The target is a leucine-rich repeat domain-containing protein from Lachnospiraceae.

Target sequence, possibly a single domain of the protein: MSDQLNEIGDRAFFGCGSLDLLIIPDSVTKIGQDAFTGTNKQFIIQCSFGSYAEEYARKNKIKYQLV

Starting nanobody, numbered sequentially along the chain: QVQLQESGGGLVQAGGSLRLSCATSTHSLRRYTFAWFRQAPGKEREFVAVLRLGGGSADYANSVKNRFTISRDNAKNTVYLQMNSLKPEDTAVYYCAASEVYSEDYSTSEYTNWGQGTQVTVSS

Backbone model:
Amino acid sequence: MSDQLNEIGDRAFFGCGSLDLLIIPDSVTKIGQDAFTGTNKQFIIQCSFGSYAEEYARKNKIKYQLV
Amino acid sequence: QVQLQESGGGLVQAGGSLRLSCATSTHSLRRYTFAWFRQAPGKEREFVAVLRLGGGSADYANSVKNRFTISRDNAKNTVYLQMNSLKPEDTAVYYCAASEVYSEDYSTSEYTNWGQGTQVTVSS
């Protein structure tokens, strides 16, 4: 993510099978539909404890790691 | 690498309770997810319980839900499994496992660090 807005848009990383890792900052409070659909099984979100991204990753069964 | 050592296993009558301990070599328990798995004779290791990253929530296998509780003590760098209302089918070697990466896929391949196991035997 560059220093973008407070959200990740619909299908932003749809089908990105080569994406291994993404740091999602605390400022992100919305992630759109199918944003990570089709990413590889080893894809990991890095995020802060208690962040929106952590809860999003958990609820959507995406691997995550606290940074 | 975080090192894990289980203790607290033993022989107990059905309906009884045991608390397993998993001593860890880390002072930063919150950076790890911890899980308990168990392996009965002739079976593969199966998921029992997980404490998610940060220690804010837990999940359980259906067979142990409402009977077992996973928890941690940050001051003692230790993870626990409280086992109540034990049944003979709970007899197994219980393993503590850890990873810095959390996944709702509770397969053994998601865990990078394992203890040696502690035997729990539940008699009728």

Every structure, gain and loss described here is a computer prediction, and none is a laboratory measurement.

## Trial 1: L53I

Changing L to I at position 53, in CDR2, gives no predicted change. The leucine rests against Y64, Q65 and L66 on a target strand, while isoleucine keeps only L66. Nearby, target R58 loses contact with the nanobody's like-charged R52 and meets its Y102 instead. These shifts may offset one another. The parent sequence, meaning the best design so far, keeps L53.

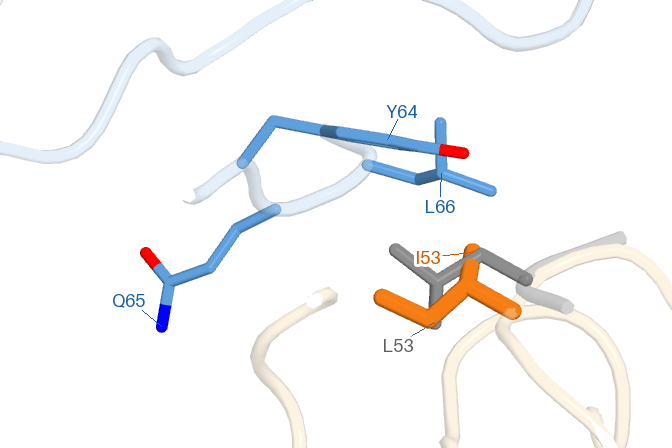
L53I beside target Y64, Q65 and L66, with the old side chain gray, the new one orange and target residues blue. These views use one predicted model apiece and draw its polar contacts as dashes; the text follows the consensus of the predictions, so the two can differ.

## Trial 2: Y102V

The mutation Y to V at position 102, in CDR3, is a predicted loss. The tyrosine lies against target Y64, and the two residues share a backbone hydrogen bond. With valine, the complex cannot be modelled reliably. Valine has the same backbone groups, so the missing ring is the likely cause. Y102 stays.

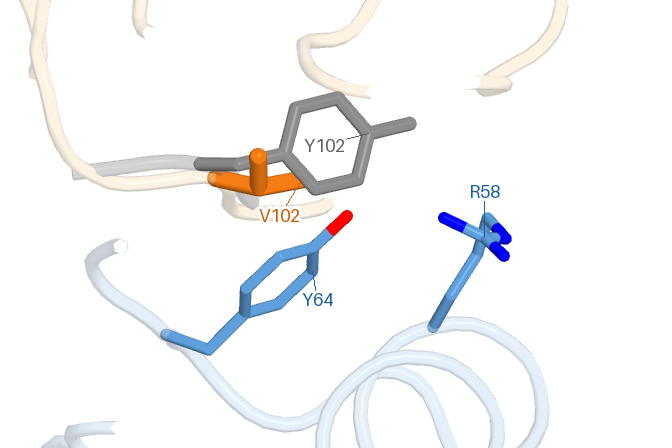
Y102V with target R58 and Y64.

## Trial 3: Y102W

At the same site, Y to W at position 102 brings a large predicted gain. Tryptophan keeps both the packing and the backbone bond with target Y64, and also reaches target R58 and K61. Its broad double ring probably suits the long arginine and lysine side chains, which offer nonpolar surface as well as positive charges that favor aromatic faces.

The nanobody's R52 also loses contact with target R58, which may relieve repulsion, and its V101 no longer touches target I44. W102 joins the parent sequence.

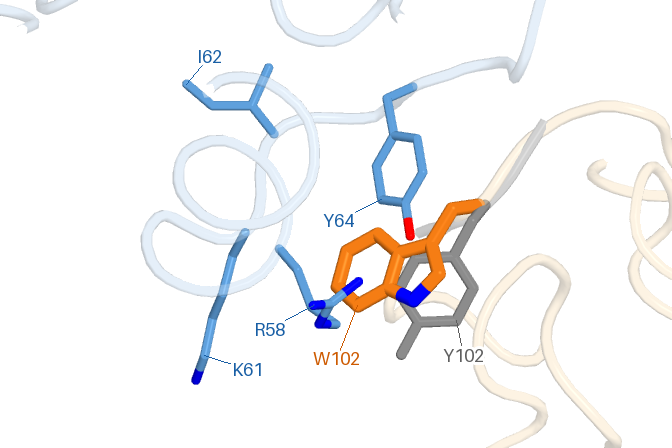
Y102W among target R58, K61, I62 and Y64.

## Trial 4: R31S

Replacing R with S at position 31, in CDR1, results in a predicted loss. The arginine forms a hydrogen bond to the backbone of target L66, whereas serine only grazes that residue. Serine can donate hydrogen bonds too, but it seems too short to make this one. R31 is retained.

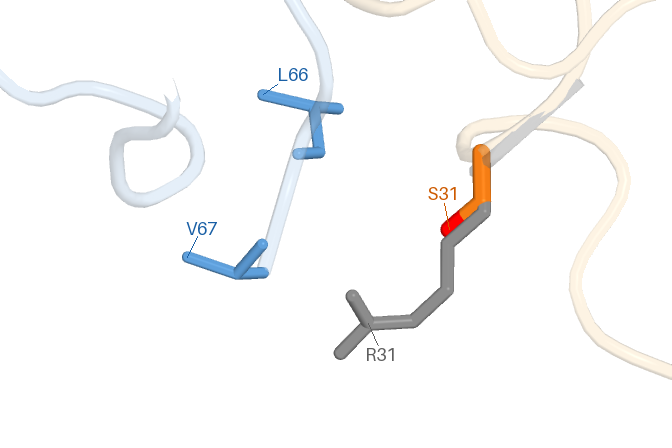
R31S near target L66 and V67.

## Trial 5: S103P

A large predicted loss follows from S to P at position 103, in CDR3. The serine sits against target K63, and the proline variant has no dependable placement on the target. Proline restricts the backbone and lacks an amide hydrogen, so it may distort the loop just where neighboring W102 bonds to target Y64. The parent sequence keeps serine.

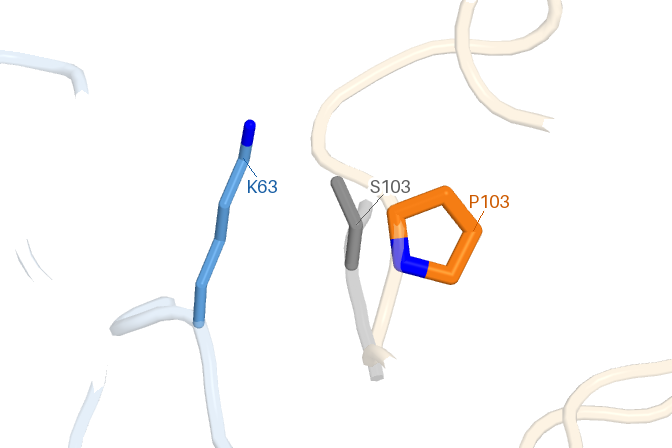
S103P next to target K63.

## Trial 6: S103D

Changing S to D at position 103 is a predicted loss. Aspartate preserves the contact with target K63 and adds a salt bridge, so the contacts alone do not explain the result. That lysine already pairs with the nanobody's E110, and a second acid may cost more in shed water and local repulsion than it returns. An added salt bridge need not improve a design, and S103 remains.

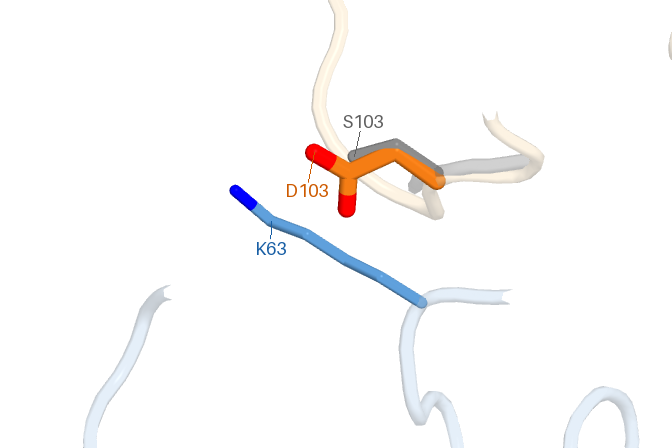
S103D next to target K63.

## Trial 7: L53F

The mutation L to F at position 53 produces a predicted loss. In the current parent sequence, leucine contacts target Y64 and L66, and phenylalanine meets the same pair. Elsewhere, the nanobody's V101 regains target I44 while its R30 loses target F49. The ring finds no new partner and may nudge the neighboring loops into a poorer fit. Leucine stays.

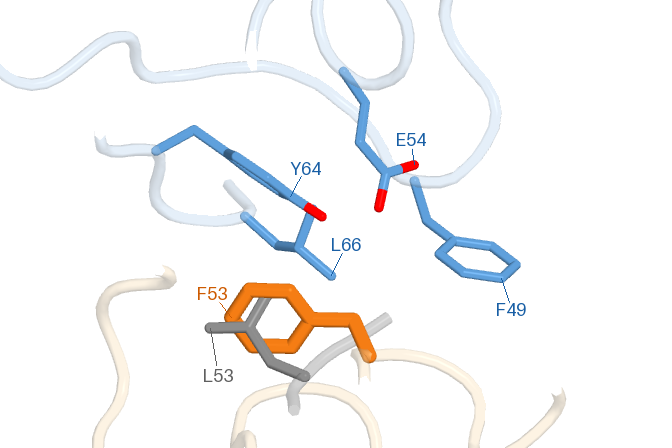
L53F with target F49, E54, Y64 and L66.

## Trial 8: W102L

Substituting L for W at position 102 causes a large predicted loss. Tryptophan spans target R58, K61 and Y64, but leucine yields no trustworthy model of the complex. Taken with the valine result, this suggests that hydrophobicity alone is insufficient and that the site favors a wide aromatic surface. W102 is kept.

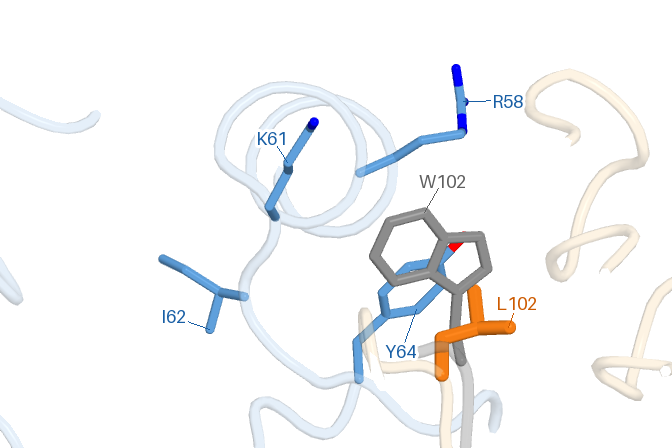
W102L among target R58, K61, I62 and Y64.

## Trial 9: V101Y

Changing V to Y at position 101, in CDR3, leads to a large predicted loss. Valine lies against target K63 and Q65. Tyrosine keeps both and adds target I44, while the nanobody's E100 gains a hydrogen bond to target Q65. These extra contacts do not account for a loss. Possibly the bulky ring disturbs how the loop presents W102. The parent sequence retains V101.

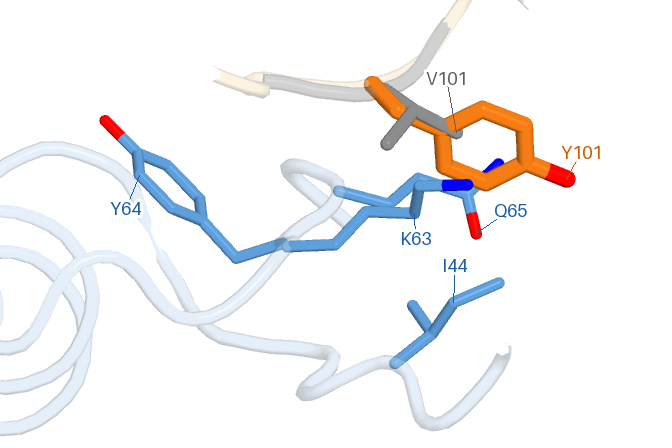
V101Y with target I44, K63, Y64 and Q65.

## Trial 10: L29P

The mutation L to P at position 29, in CDR1, delivers a predicted gain. Neither residue makes a lasting contact with the target, so the effect is presumably indirect. Proline's restricted backbone may help hold CDR1 in a shape that presents R31 to the target, although the contacts do not show this. P29 is carried forward alongside W102.

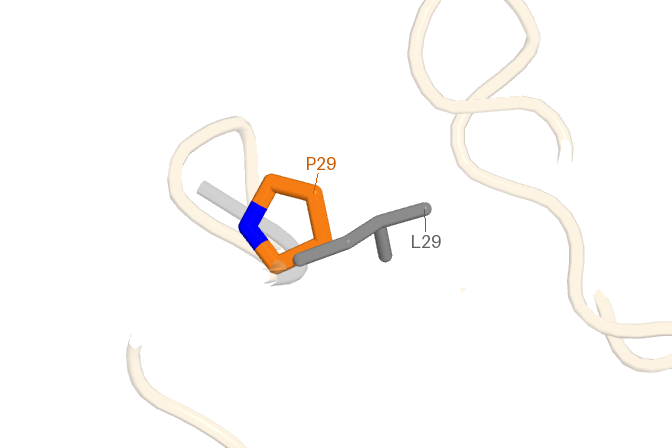
L29P, with no target residue close enough to draw.

## Trial 11: A58T

With A to T at position 58, in the nanobody's CDR2, the prediction is essentially unchanged. Neither side chain touches the target consistently. The nanobody's E104 gains a salt bridge to target K61, with no evident benefit, perhaps because water competes well for exposed charges. The parent sequence keeps alanine.

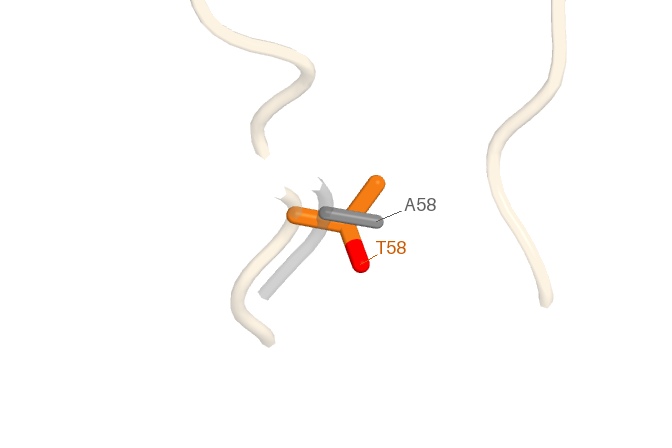
A58T in the nanobody, with no target residue close enough to draw.

## Trial 12: L53N

Replacing L with N at position 53 brings a large predicted loss. Leucine covers target Y64 and L66, and without it the complex is no longer modelled with confidence. Asparagine is similar in size but polar, so it is probably a poor partner for this largely nonpolar patch. L53 remains.

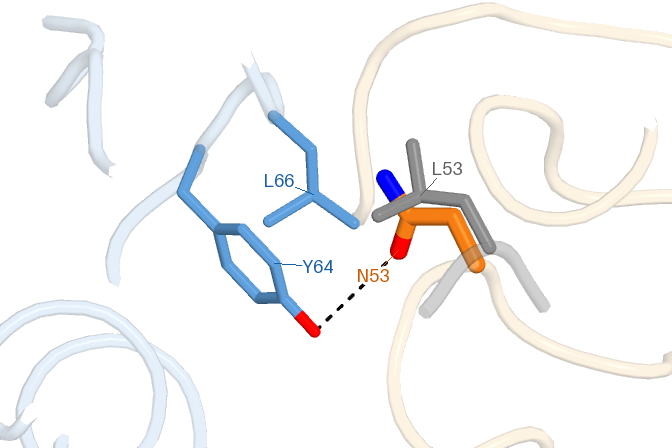
L53N beside target Y64 and L66.

## Trial 13: L53E

The change from L to E at position 53 is a large predicted loss. Again, leucine's packing against target Y64 and L66 gives way to an uncertain placement. Burying a charge against those side chains is likely to be costly. The substitutions here point to a preference for a medium-sized aliphatic residue, and the parent sequence holds on to leucine.

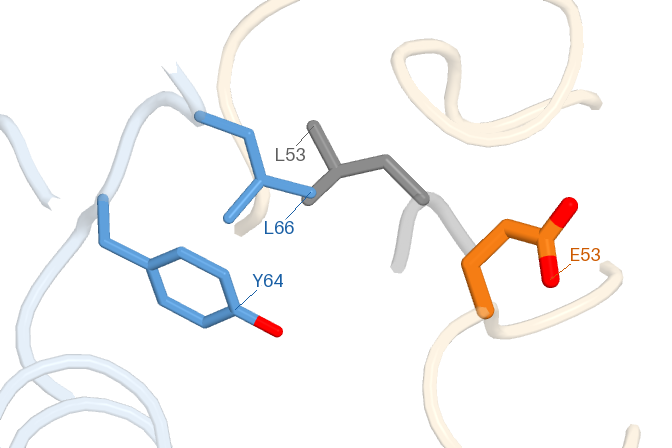
L53E beside target Y64 and L66.

## Trial 14: Y106T

Changing Y to T at position 106, in CDR3, yields a predicted gain. Neither residue is in steady contact with the target, but the nanobody's W102 now reaches target I62 as well. The smaller side chain may let the loop settle so that tryptophan fits more closely. T106 joins P29 and W102 in the parent sequence.

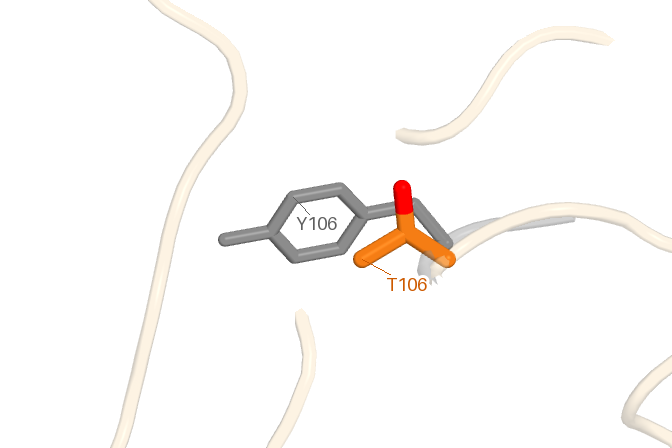
Y106T, with no target residue close enough to draw.

## Trial 15: V101F

A predicted loss comes with V to F at position 101. Like tyrosine, phenylalanine keeps valine's contacts with target K63 and Q65, adds target I44 and is accompanied by a hydrogen bond from the nanobody's E100 to target Q65. Both rings fare worse than valine, suggesting that bulk is a problem with or without a hydroxyl group, though the contacts do not reveal why. V101 stays.

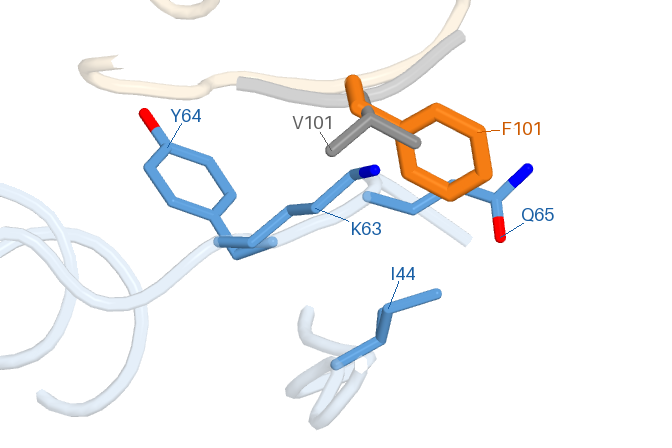
V101F with target I44, K63, Y64 and Q65.

## Trial 16: G55E

The mutation G to E at position 55, in CDR2, is predicted to be neutral. Glycine only brushes target F49 and E54. Glutamate rests against target F49, but the nanobody's W102 loses target I62, so one contact may simply be traded for another. Glycine is retained.

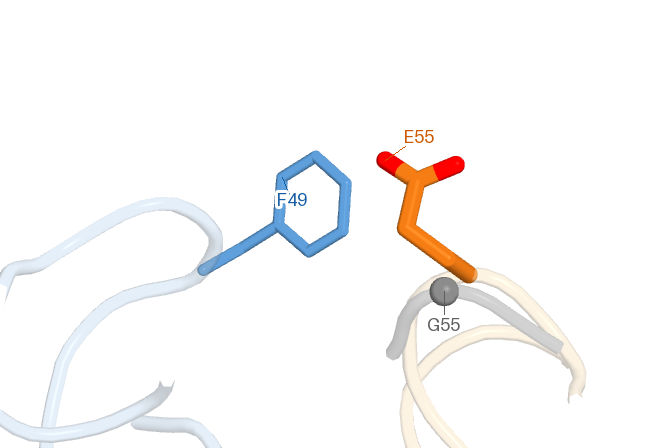
G55E near target F49.

## Trial 17: R30K

Exchanging R for K at position 30, in CDR1, makes no appreciable predicted difference. Both side chains are long and positively charged, and both only skim target F49 and L66. Such slight contact probably gives the target little way to tell them apart. The parent sequence keeps R30.

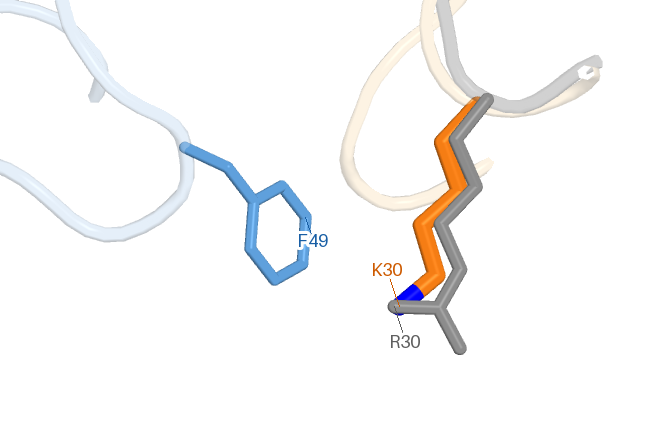
R30K near target F49.

## The resulting design

The best design overall carries L to P at position 29, Y to W at position 102 and Y to T at position 106. It shows a large predicted gain over the starting nanobody, and its interface is modelled with confidence.

Final sequence: QVQLQESGGGLVQAGGSLRLSCATSTHSPRRYTFAWFRQAPGKEREFVAVLRLGGGSADYANSVKNRFTISRDNAKNTVYLQMNSLKPEDTAVYYCAASEVWSEDTSTSEYTNWGQGTQVTVSS

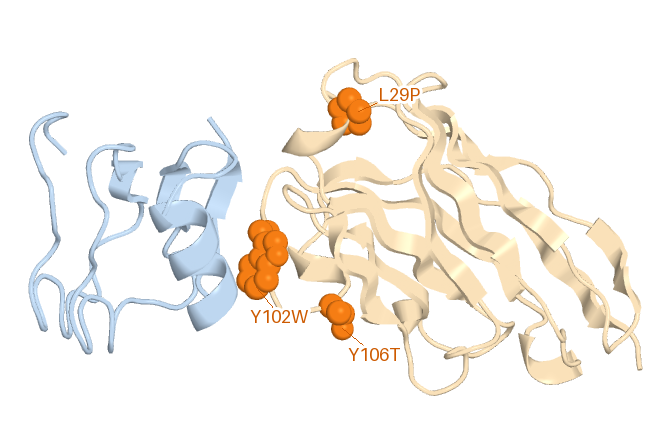
The whole final complex, with the target pale blue, the nanobody pale orange and the side chains that differ from the start as orange spheres.

## What this target wants

The predictions favor a binder that engages the target's strand from Y64 to L66, the preceding loop from K61 to K63, and R58 on the helix. Nanobody position 102 is central and does best with tryptophan, which spreads across target R58, K61, I62 and Y64 while its backbone bonds to Y64. Position 53 favors leucine against target Y64 and L66, with isoleucine about as good. At position 31, arginine has the reach to hydrogen-bond to the backbone of target L66.

On either side of the tryptophan, the predictions favor compact residues, V101 and S103. The nanobody's E104 rests against target K61 and its E110 pairs with target K63, though neither is tested by mutation. Away from the contact surface, P29 and T106 help, probably by shaping their loops.

The changes to avoid, on these predictions, are aliphatic residues at 102, polar, charged or aromatic residues at 53, a short side chain at 31, aromatic rings at 101, and proline or aspartate at 103. Extra contacts and salt bridges do not reliably improve predicted binding here, and side chains whose size and chemistry match their patch of the target appear to matter more.